Designing a nanobody against a bacterial acyl carrier protein

The target, a bacterial acyl carrier protein, poses a problem of mixed chemistry. The site combines many acidic side chains with nonpolar phenylalanine, methionine and leucine. A binder has to cover the greasy parts without burying charged or polar groups that have no partner. The binder here is a nanobody, a single antibody domain with three variable loops, CDR1 to CDR3, on a framework.

Target sequence: MSRDDLIQKLIELASKRFERPAAELAPDADFFEKLGIDSFQAMELMTDLEEEFDIEIPDYELQGVNTFTKLAEVIEPRL

Starting nanobody: EVQLVESGGGLVQAGGSLRLSCAASGSISGIIEMGWYRQAPGKQRVVVASIHSDGSTRYSNSVKGRFTISRDNAKNTVYLQMNSLKPEDTAVYYCWLALTYHNMYWGQGTQVTVSS

The predicted pose of the binder on its target:
Amino acid sequence: MSRDDLIQKLIELASKRFERPAAELAPDADFFEKLGIDSFQAMELMTDLEEEFDIEIPDYELQGVNTFTKLAEVIEPRL
Amino acid sequence: EVQLVESGGGLVQAGGSLRLSCAASGSISGIIEMGWYRQAPGKQRVVVASIHSDGSTRYSNSVKGRFTISRDNAKNTVYLQMNSLKPEDTAVYYCWLALTYHNMYWGQGTQVTVSS
Repeated sequence: MSRDDLIQKLIELASKRFERPAAELAPDADFFEKLGIDSFQAMELMTDLEEEFDIEIPDYELQGVNTFTKLAEVIEPRL
Repeated sequence: EVQLVESGGGLVQAGGSLRLSCAASGSISGIIEMGWYRQAPGKQRVVVASIHSDGSTRYSNSVKGRFTISRDNAKNTVYLQMNSLKPEDTAVYYCWLALTYHNMYWGQGTQVTVSS
């Protein structure tokens, strides 16, 4: 799976979870400040992606991860 | 730097109650939201509850009506009152906080074990 394919899949998961059009979820936009995603929603998304990819991401590795691009960078090595 | 310390976990029988606390210390200014998630052995993390700086709360469906989240802004502490506990509530409970929308921190967890 390419990095771009992974980013798109994360956006699709978020689009379904938050009931928002995927086009509104820009890959390099800050989740909280630009996309209006709060910390509860972010934690819900982490559950969804860990289930989708059958992975566990340590909390330490999520620090500073605030865009879909950065999230994909953390997920990719664990695939 | 921010440190989160959870407390209040332990062993309790089904139907019982526990109150979890999570105290934030360090460079804490402008807490936006605090919350709890839990993780049972071999399971994925599951969000439990959160409380926003405007006082609004959210709960997962599995705990609605049984758990209550609250906070003491003066002490930068969040609480989780857990009533009517079930064996399926057994997990390590972690708190988190969000200072600004790009700074989140997590605690080390406190074990909750509910025996039947």

All structures and binding outcomes here are computer predictions, not measurements. Residues are numbered sequentially along each chain, not by an antibody convention.

In the starting model, the binder's E33, V47, S50, R58, W96 and M104 gather around target residues D38, S39, F40 and M43, where a loop runs into a helix. The binder's framework residues Y37, Q44, R45 and W106 reach further along the target, toward E50 and D59. Each variant makes one change to the running best, which at first is the starting nanobody.

1. Q: Does M104S, in CDR3, favour binding or disfavour it?

A: The prediction strongly disfavours it. The binder's M104 rests against target S39, and its backbone hydrogen-bonds to target Q63. With serine, the model finds no reliable way to place the binder. Serine has the same backbone groups, so the likely loss is the long nonpolar side chain that fills space at the interface. M104 stays.

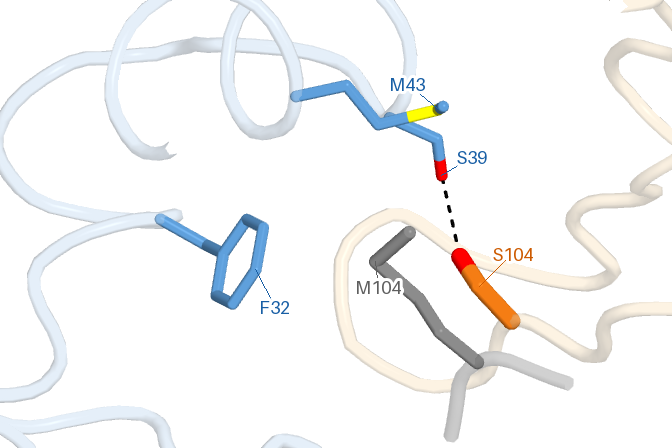
M104S near target F32, S39 and M43, with the old side chain gray, the new one orange and the target's residues blue. Dashes in these pictures mark polar contacts in a single prediction; the description keeps to bonds found in a majority of the models.

2. Q: Would the R58T variant, changed in CDR2, bind better or worse than the running best?

A: Much worse, by prediction. The binder's R58 forms a salt bridge with target D38 and lies against both D38 and F40. Threonine is short and uncharged, so it probably cannot do either job, and the variant has no dependable modelled pose. R58 stays.

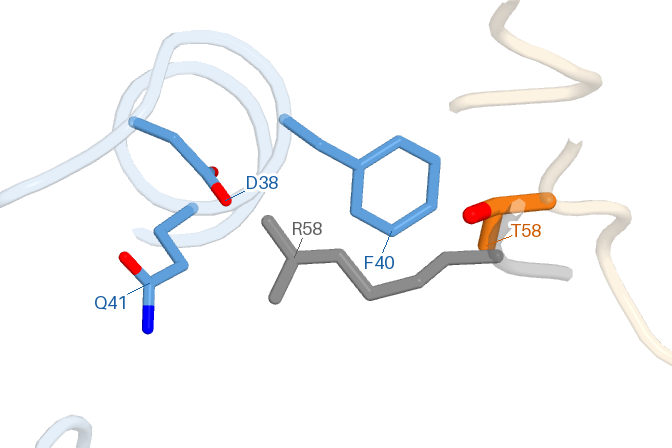
R58T with target D38, F40 and Q41.

3. Q: Is Y105L, in CDR3, harmful or helpful to the complex?

A: Neither; it is predicted to be roughly neutral. The binder's tyrosine only grazes target Q63, and leucine does the same. The ring and hydroxyl seem to contribute little at this edge of the site. The change is not carried forward.

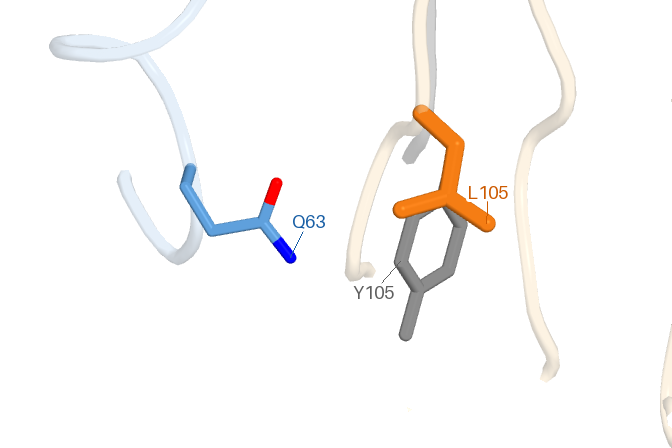
Y105L beside target Q63.

4. Q: For the S50I variant, changed in CDR2, in which direction does binding move?

A: Upward: predicted binding improves. The binder's serine touches target F40, while isoleucine reaches both F40 and D38. A larger nonpolar side chain plausibly makes a better neighbour for the phenylalanine ring than a small hydroxyl does. Elsewhere, binder Y101 gains contact with target D38 and binder W106 with target Y60, although binder R45 loses its salt bridge to target D59. This variant becomes the running best.

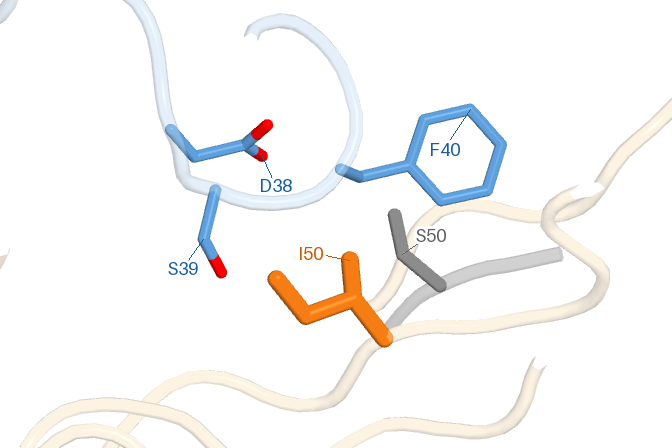
S50I with target D38, S39 and F40.

5. Q: Suppose you are deciding whether to order the Y59F variant, changed in CDR2. Does it bind better or worse than the running best?

A: Better; the computed binding improves. The change removes just a hydroxyl, and the binder's ring only brushes target F40 with or without it. The contacts do not explain the gain. The running best now carries S50I and Y59F.

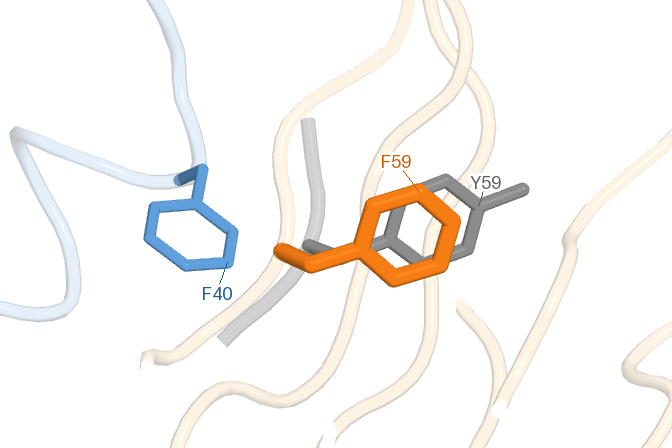
Y59F near target F40.

6. Q: Does W96V, in CDR3, favour binding or disfavour it?

A: It heavily disfavours predicted binding. The binder's W96 hydrogen-bonds to target S39 and lies against S39, F40 and M43. Valine keeps only the contact with F40, and the pose shifts. Binder Y37, for example, trades its hydrogen bond to target D59 for one to target E44. The broad tryptophan ring, with its NH donor, appears to help seat the nanobody in a way that a small aliphatic group cannot. W96 stays.

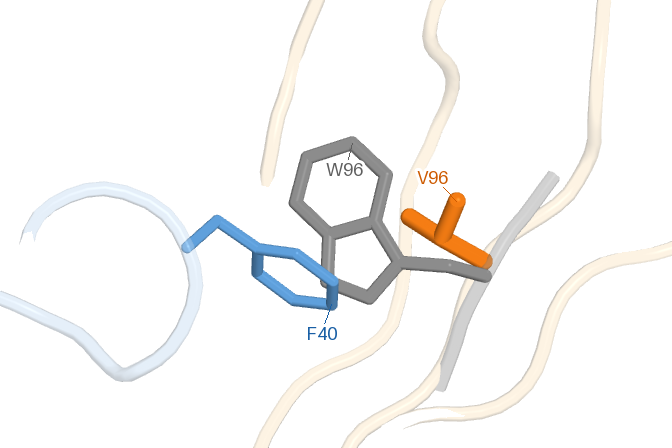
W96V with target F40, the old binder laid onto the new pose.

7. Q: Would the W96Y variant bind better or worse than the running best?

A: The model expects it to bind far worse and cannot settle on a pose. Tyrosine is aromatic and can donate a hydrogen bond, but its ring is smaller and its donor sits in a different place. Together with the valine result, this suggests that the surface formed by target S39, F40 and M43 calls for tryptophan's particular shape. W96 is retained.

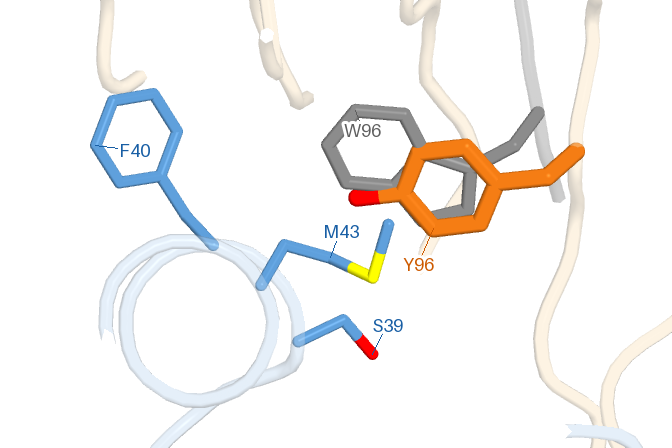
W96Y with target S39, F40 and M43.

8. Q: Is H52Y, in CDR2, harmful or helpful to the complex?

A: Very harmful, according to the prediction. The binder's H52 hydrogen-bonds to target D38, and tyrosine also bonds to D38 while pressing against it. Around it, binder I50 loses contact with D38 and binder R58 with target Q41, while binder R45, M104 and W106 gain contact with target M43. The larger ring may disturb its neighbours' fit, though the contacts alone do not account for so large a drop. H52 stays.

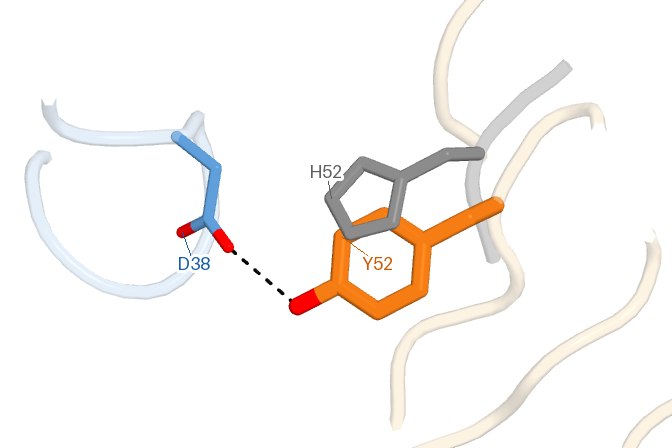
H52Y beside target D38.

9. Q: For the E33S variant, changed in CDR1, which way does binding go?

A: Steeply downward: predicted binding deteriorates. The binder's E33 sits against target D38, a like charge, but it also hydrogen-bonds to both the side chain and the backbone of target S39. Serine removes the repulsion and keeps a bond to S39, yet loses the backbone bond and the contact with D38. Binder H102 and N103 also lose hydrogen bonds to target G64 and Q63. Carboxylates make good partners for the exposed backbone NH groups at the start of a helix, which may outweigh the repulsion here. E33 stays.

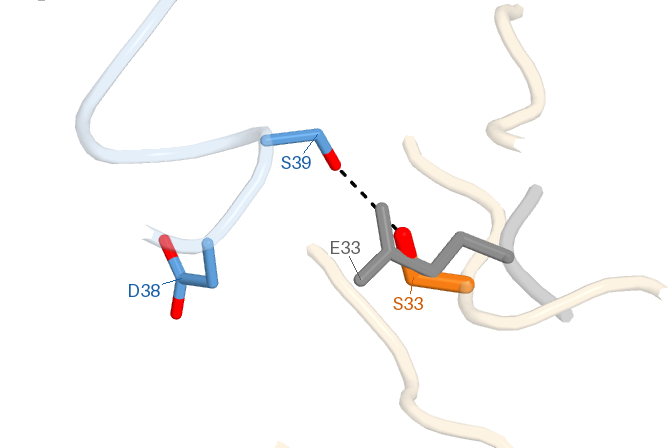
E33S with target D38 and S39.

10. Q: You are weighing an order for the Y101A variant, changed in CDR3. Does it bind better or worse than the running best?

A: Far better; predicted binding rises sharply. The binder's Y101 lies against target F32 and D38, whereas alanine makes no lasting contact with the target. Binder Y37 gains contact with target D59, and binder R45 now touches and hydrogen-bonds to target T47. In exchange, binder H102 loses its contacts with target G64 and N66, and binder Q44 leaves target E51. One reading is that the bulky tyrosine keeps the rest of the interface from settling, so a residue that touches the target is not necessarily helping. Y101A joins S50I and Y59F in the running best.

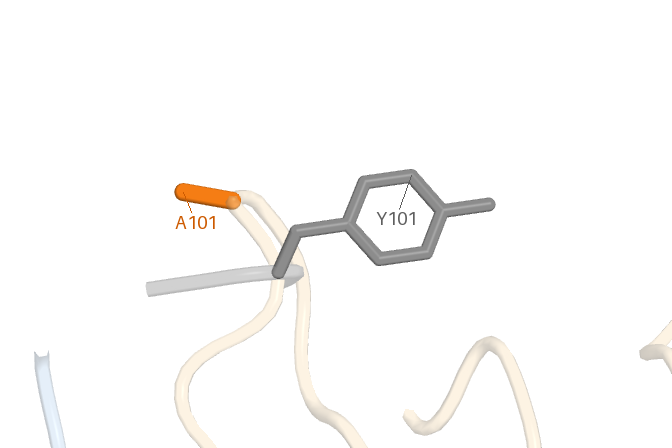
Y101A, with the old binder laid onto the new pose and no target residue near enough to be drawn.

11. Q: Does Y105F, in CDR3, favour binding or disfavour it?

A: Neither, it seems from the prediction. Phenylalanine sits more fully against target Q63 than the binder's tyrosine does, with no evident benefit. As with leucine, this position appears tolerant of a different large side chain. Y105 stays.

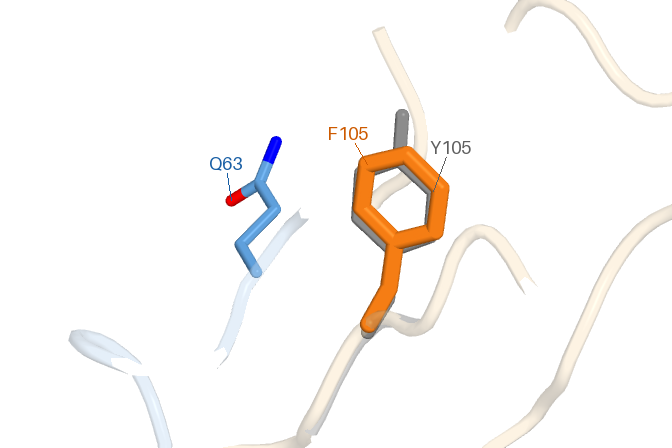
Y105F beside target Q63.

12. Q: Would the F59Y variant, changed in CDR2, bind better or worse than the running best?

A: Worse, in the model. This restores the binder's original tyrosine, and again either ring makes only glancing contact with target F40. The preference for phenylalanine therefore holds with Y101A present, although the contacts still offer no reason for it. F59 is kept.

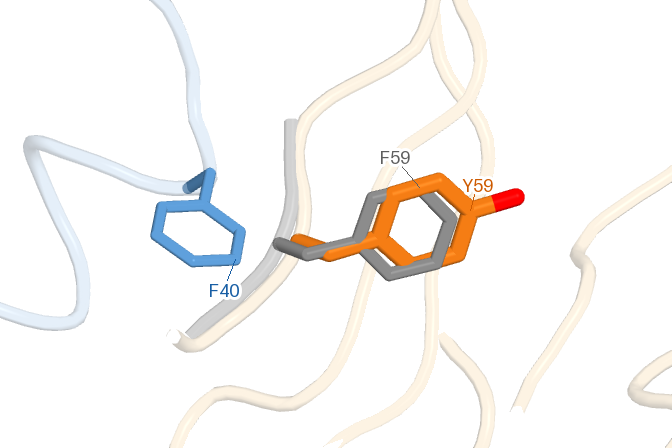
F59Y near target F40.

13. Q: Is R58M, in CDR2, harmful or helpful to the complex?

A: It is predicted to be severely harmful. In the running best, binder R58 forms a salt bridge with target D38, lies against F40 and Q41, and hydrogen-bonds to Q41. Methionine offers a long, flexible chain without the charged tip, and no trustworthy pose emerges. Length alone does not seem to be enough. R58 stays.

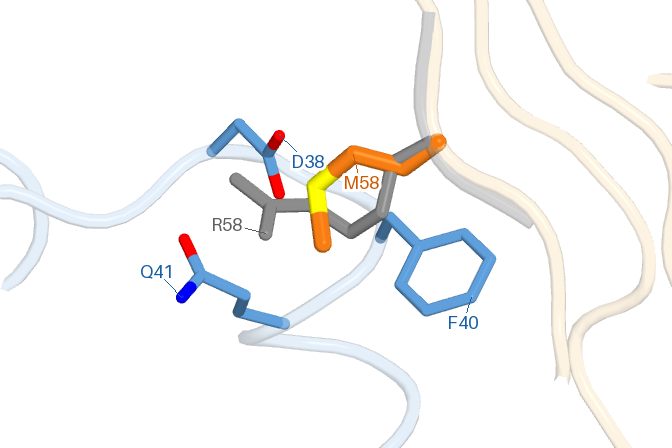
R58M with target D38, F40 and Q41, the variant laid onto the earlier design's pose.

14. Q: For the R58Y variant, what is the direction of any change in binding?

A: Downward: computed binding deteriorates greatly. Tyrosine could in principle lie against target F40 and donate a hydrogen bond, but it cannot replace the salt bridge to target D38. The model fails to place this variant with any assurance, and the arginine is kept.

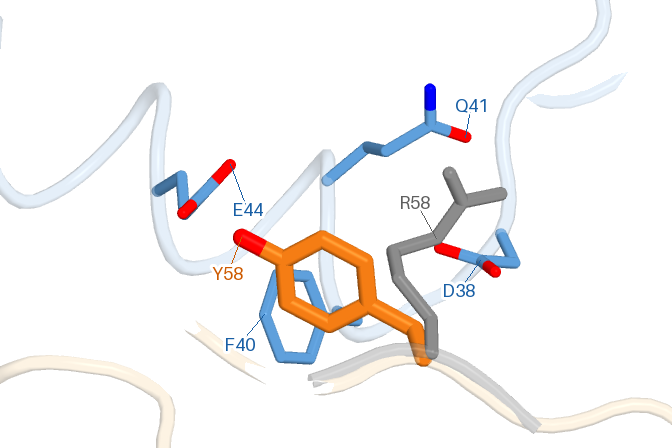
R58Y with target D38, F40, Q41 and E44, the variant laid onto the earlier design's pose.

15. Q: Imagine ordering the R58S variant. Does it bind better or worse than the running best?

A: Much worse; expected binding drops, and the pose is left uncertain. Serine is polar, but it is neutral and probably too short to span target D38, F40 and Q41 as arginine does. This echoes the threonine result on the starting design. R58 stays.

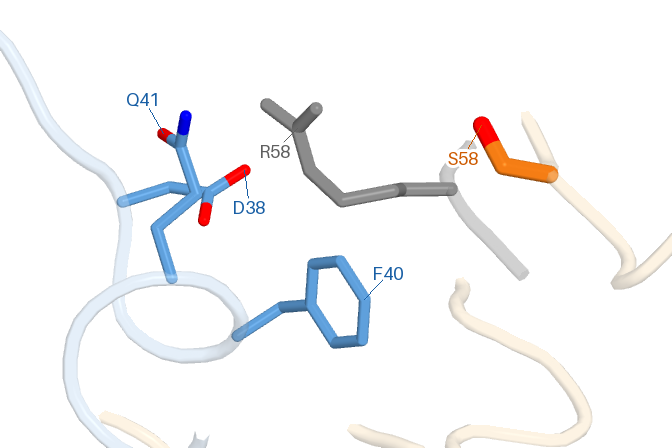
R58S with target D38, F40 and Q41.

16. Q: Does R58F favour binding or disfavour it?

A: The prediction disfavours it by a wide margin, again without a credible pose. Phenylalanine could offer target F40 a nonpolar face, but it has no charge for D38 and no hydrogen bond for Q41. Small, long and aromatic replacements all lack the positive guanidinium group, which makes it the likeliest reason that arginine matters. R58 is retained.

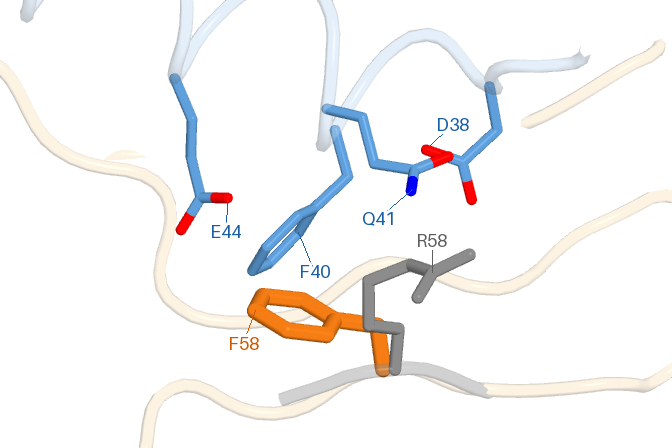
R58F with target D38, F40, Q41 and E44, the variant laid onto the earlier design's pose.

17. Q: Would the E33L variant, changed in CDR1, bind better or worse than the running best?

A: Far worse, as modelled, with no well-defined complex. Leucine keeps much of glutamate's bulk and removes the like charge next to target D38, but its side chain cannot hydrogen-bond to target S39. Since serine also fares badly, the position seems to need both reach and hydrogen-bond acceptors. E33 stays.

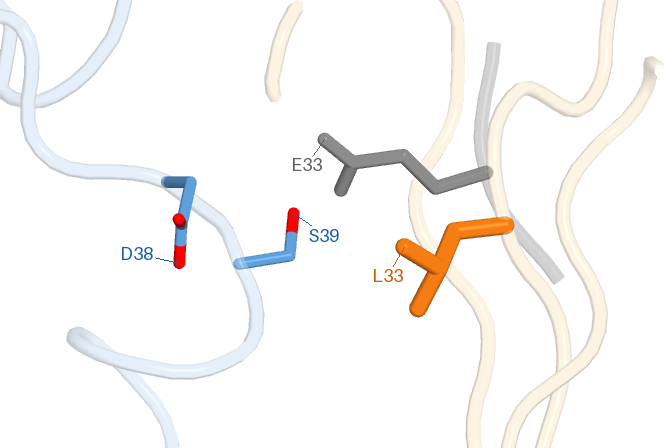
E33L with target D38 and S39.

18. Q: Is I50L, in CDR2, harmful or helpful to the complex?

A: Harmful, by prediction. The binder's I50 now touches target D38, S39 and F40, while leucine keeps D38 and F40 but loses S39. The two side chains are isomers, so the difference probably lies in shape: isoleucine branches nearer the backbone and may fill this space more closely. I50 is kept.

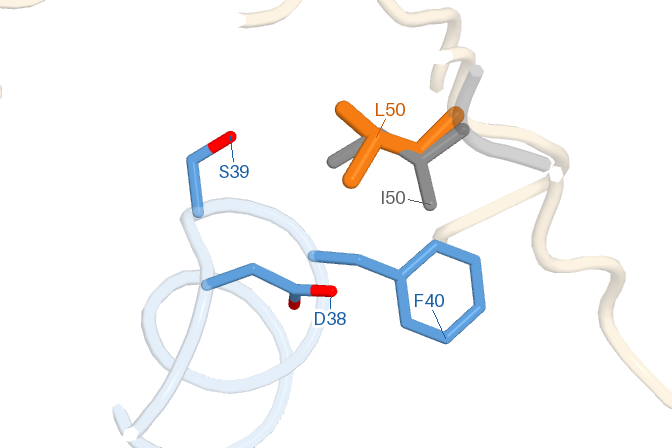
I50L with target D38, S39 and F40.

The best design overall carries S50I, Y59F and Y101A. It is predicted to bind far better than the starting nanobody, and its interface is modelled with confidence.

Final nanobody: EVQLVESGGGLVQAGGSLRLSCAASGSISGIIEMGWYRQAPGKQRVVVAIIHSDGSTRFSNSVKGRFTISRDNAKNTVYLQMNSLKPEDTAVYYCWLALTAHNMYWGQGTQVTVSS

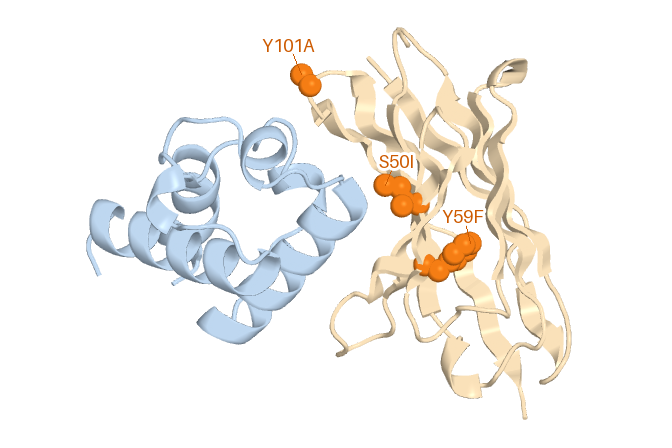
The whole final complex, with the target pale blue, the binder pale orange and the side chains that differ from the start as orange spheres.

What does this target want from a binder? The predictions favour a close fit around its D38, S39, F40, Q41 and M43. On the polar side, they favour arginine at binder position 58 to pair with target D38 and Q41, histidine at 52 to bond to D38, and glutamate at 33 to hold S39 despite the nearby like charge. For covering the surface, they favour tryptophan at binder position 96, methionine at 104 and isoleucine at 50. The binder's framework residues Y37, Q44, R45, V47 and W106 extend the modelled interface toward target T47, E50 and D59, but no variant tests them.

At the margins, the predictions prefer alanine to tyrosine at binder position 101 and phenylalanine to tyrosine at 59, while 105 accepts tyrosine, phenylalanine or leucine about equally. They argue against removing the binder's charges at 33 or 58, shrinking 96 or 104, and placing a bulky tyrosine at 52 or 101.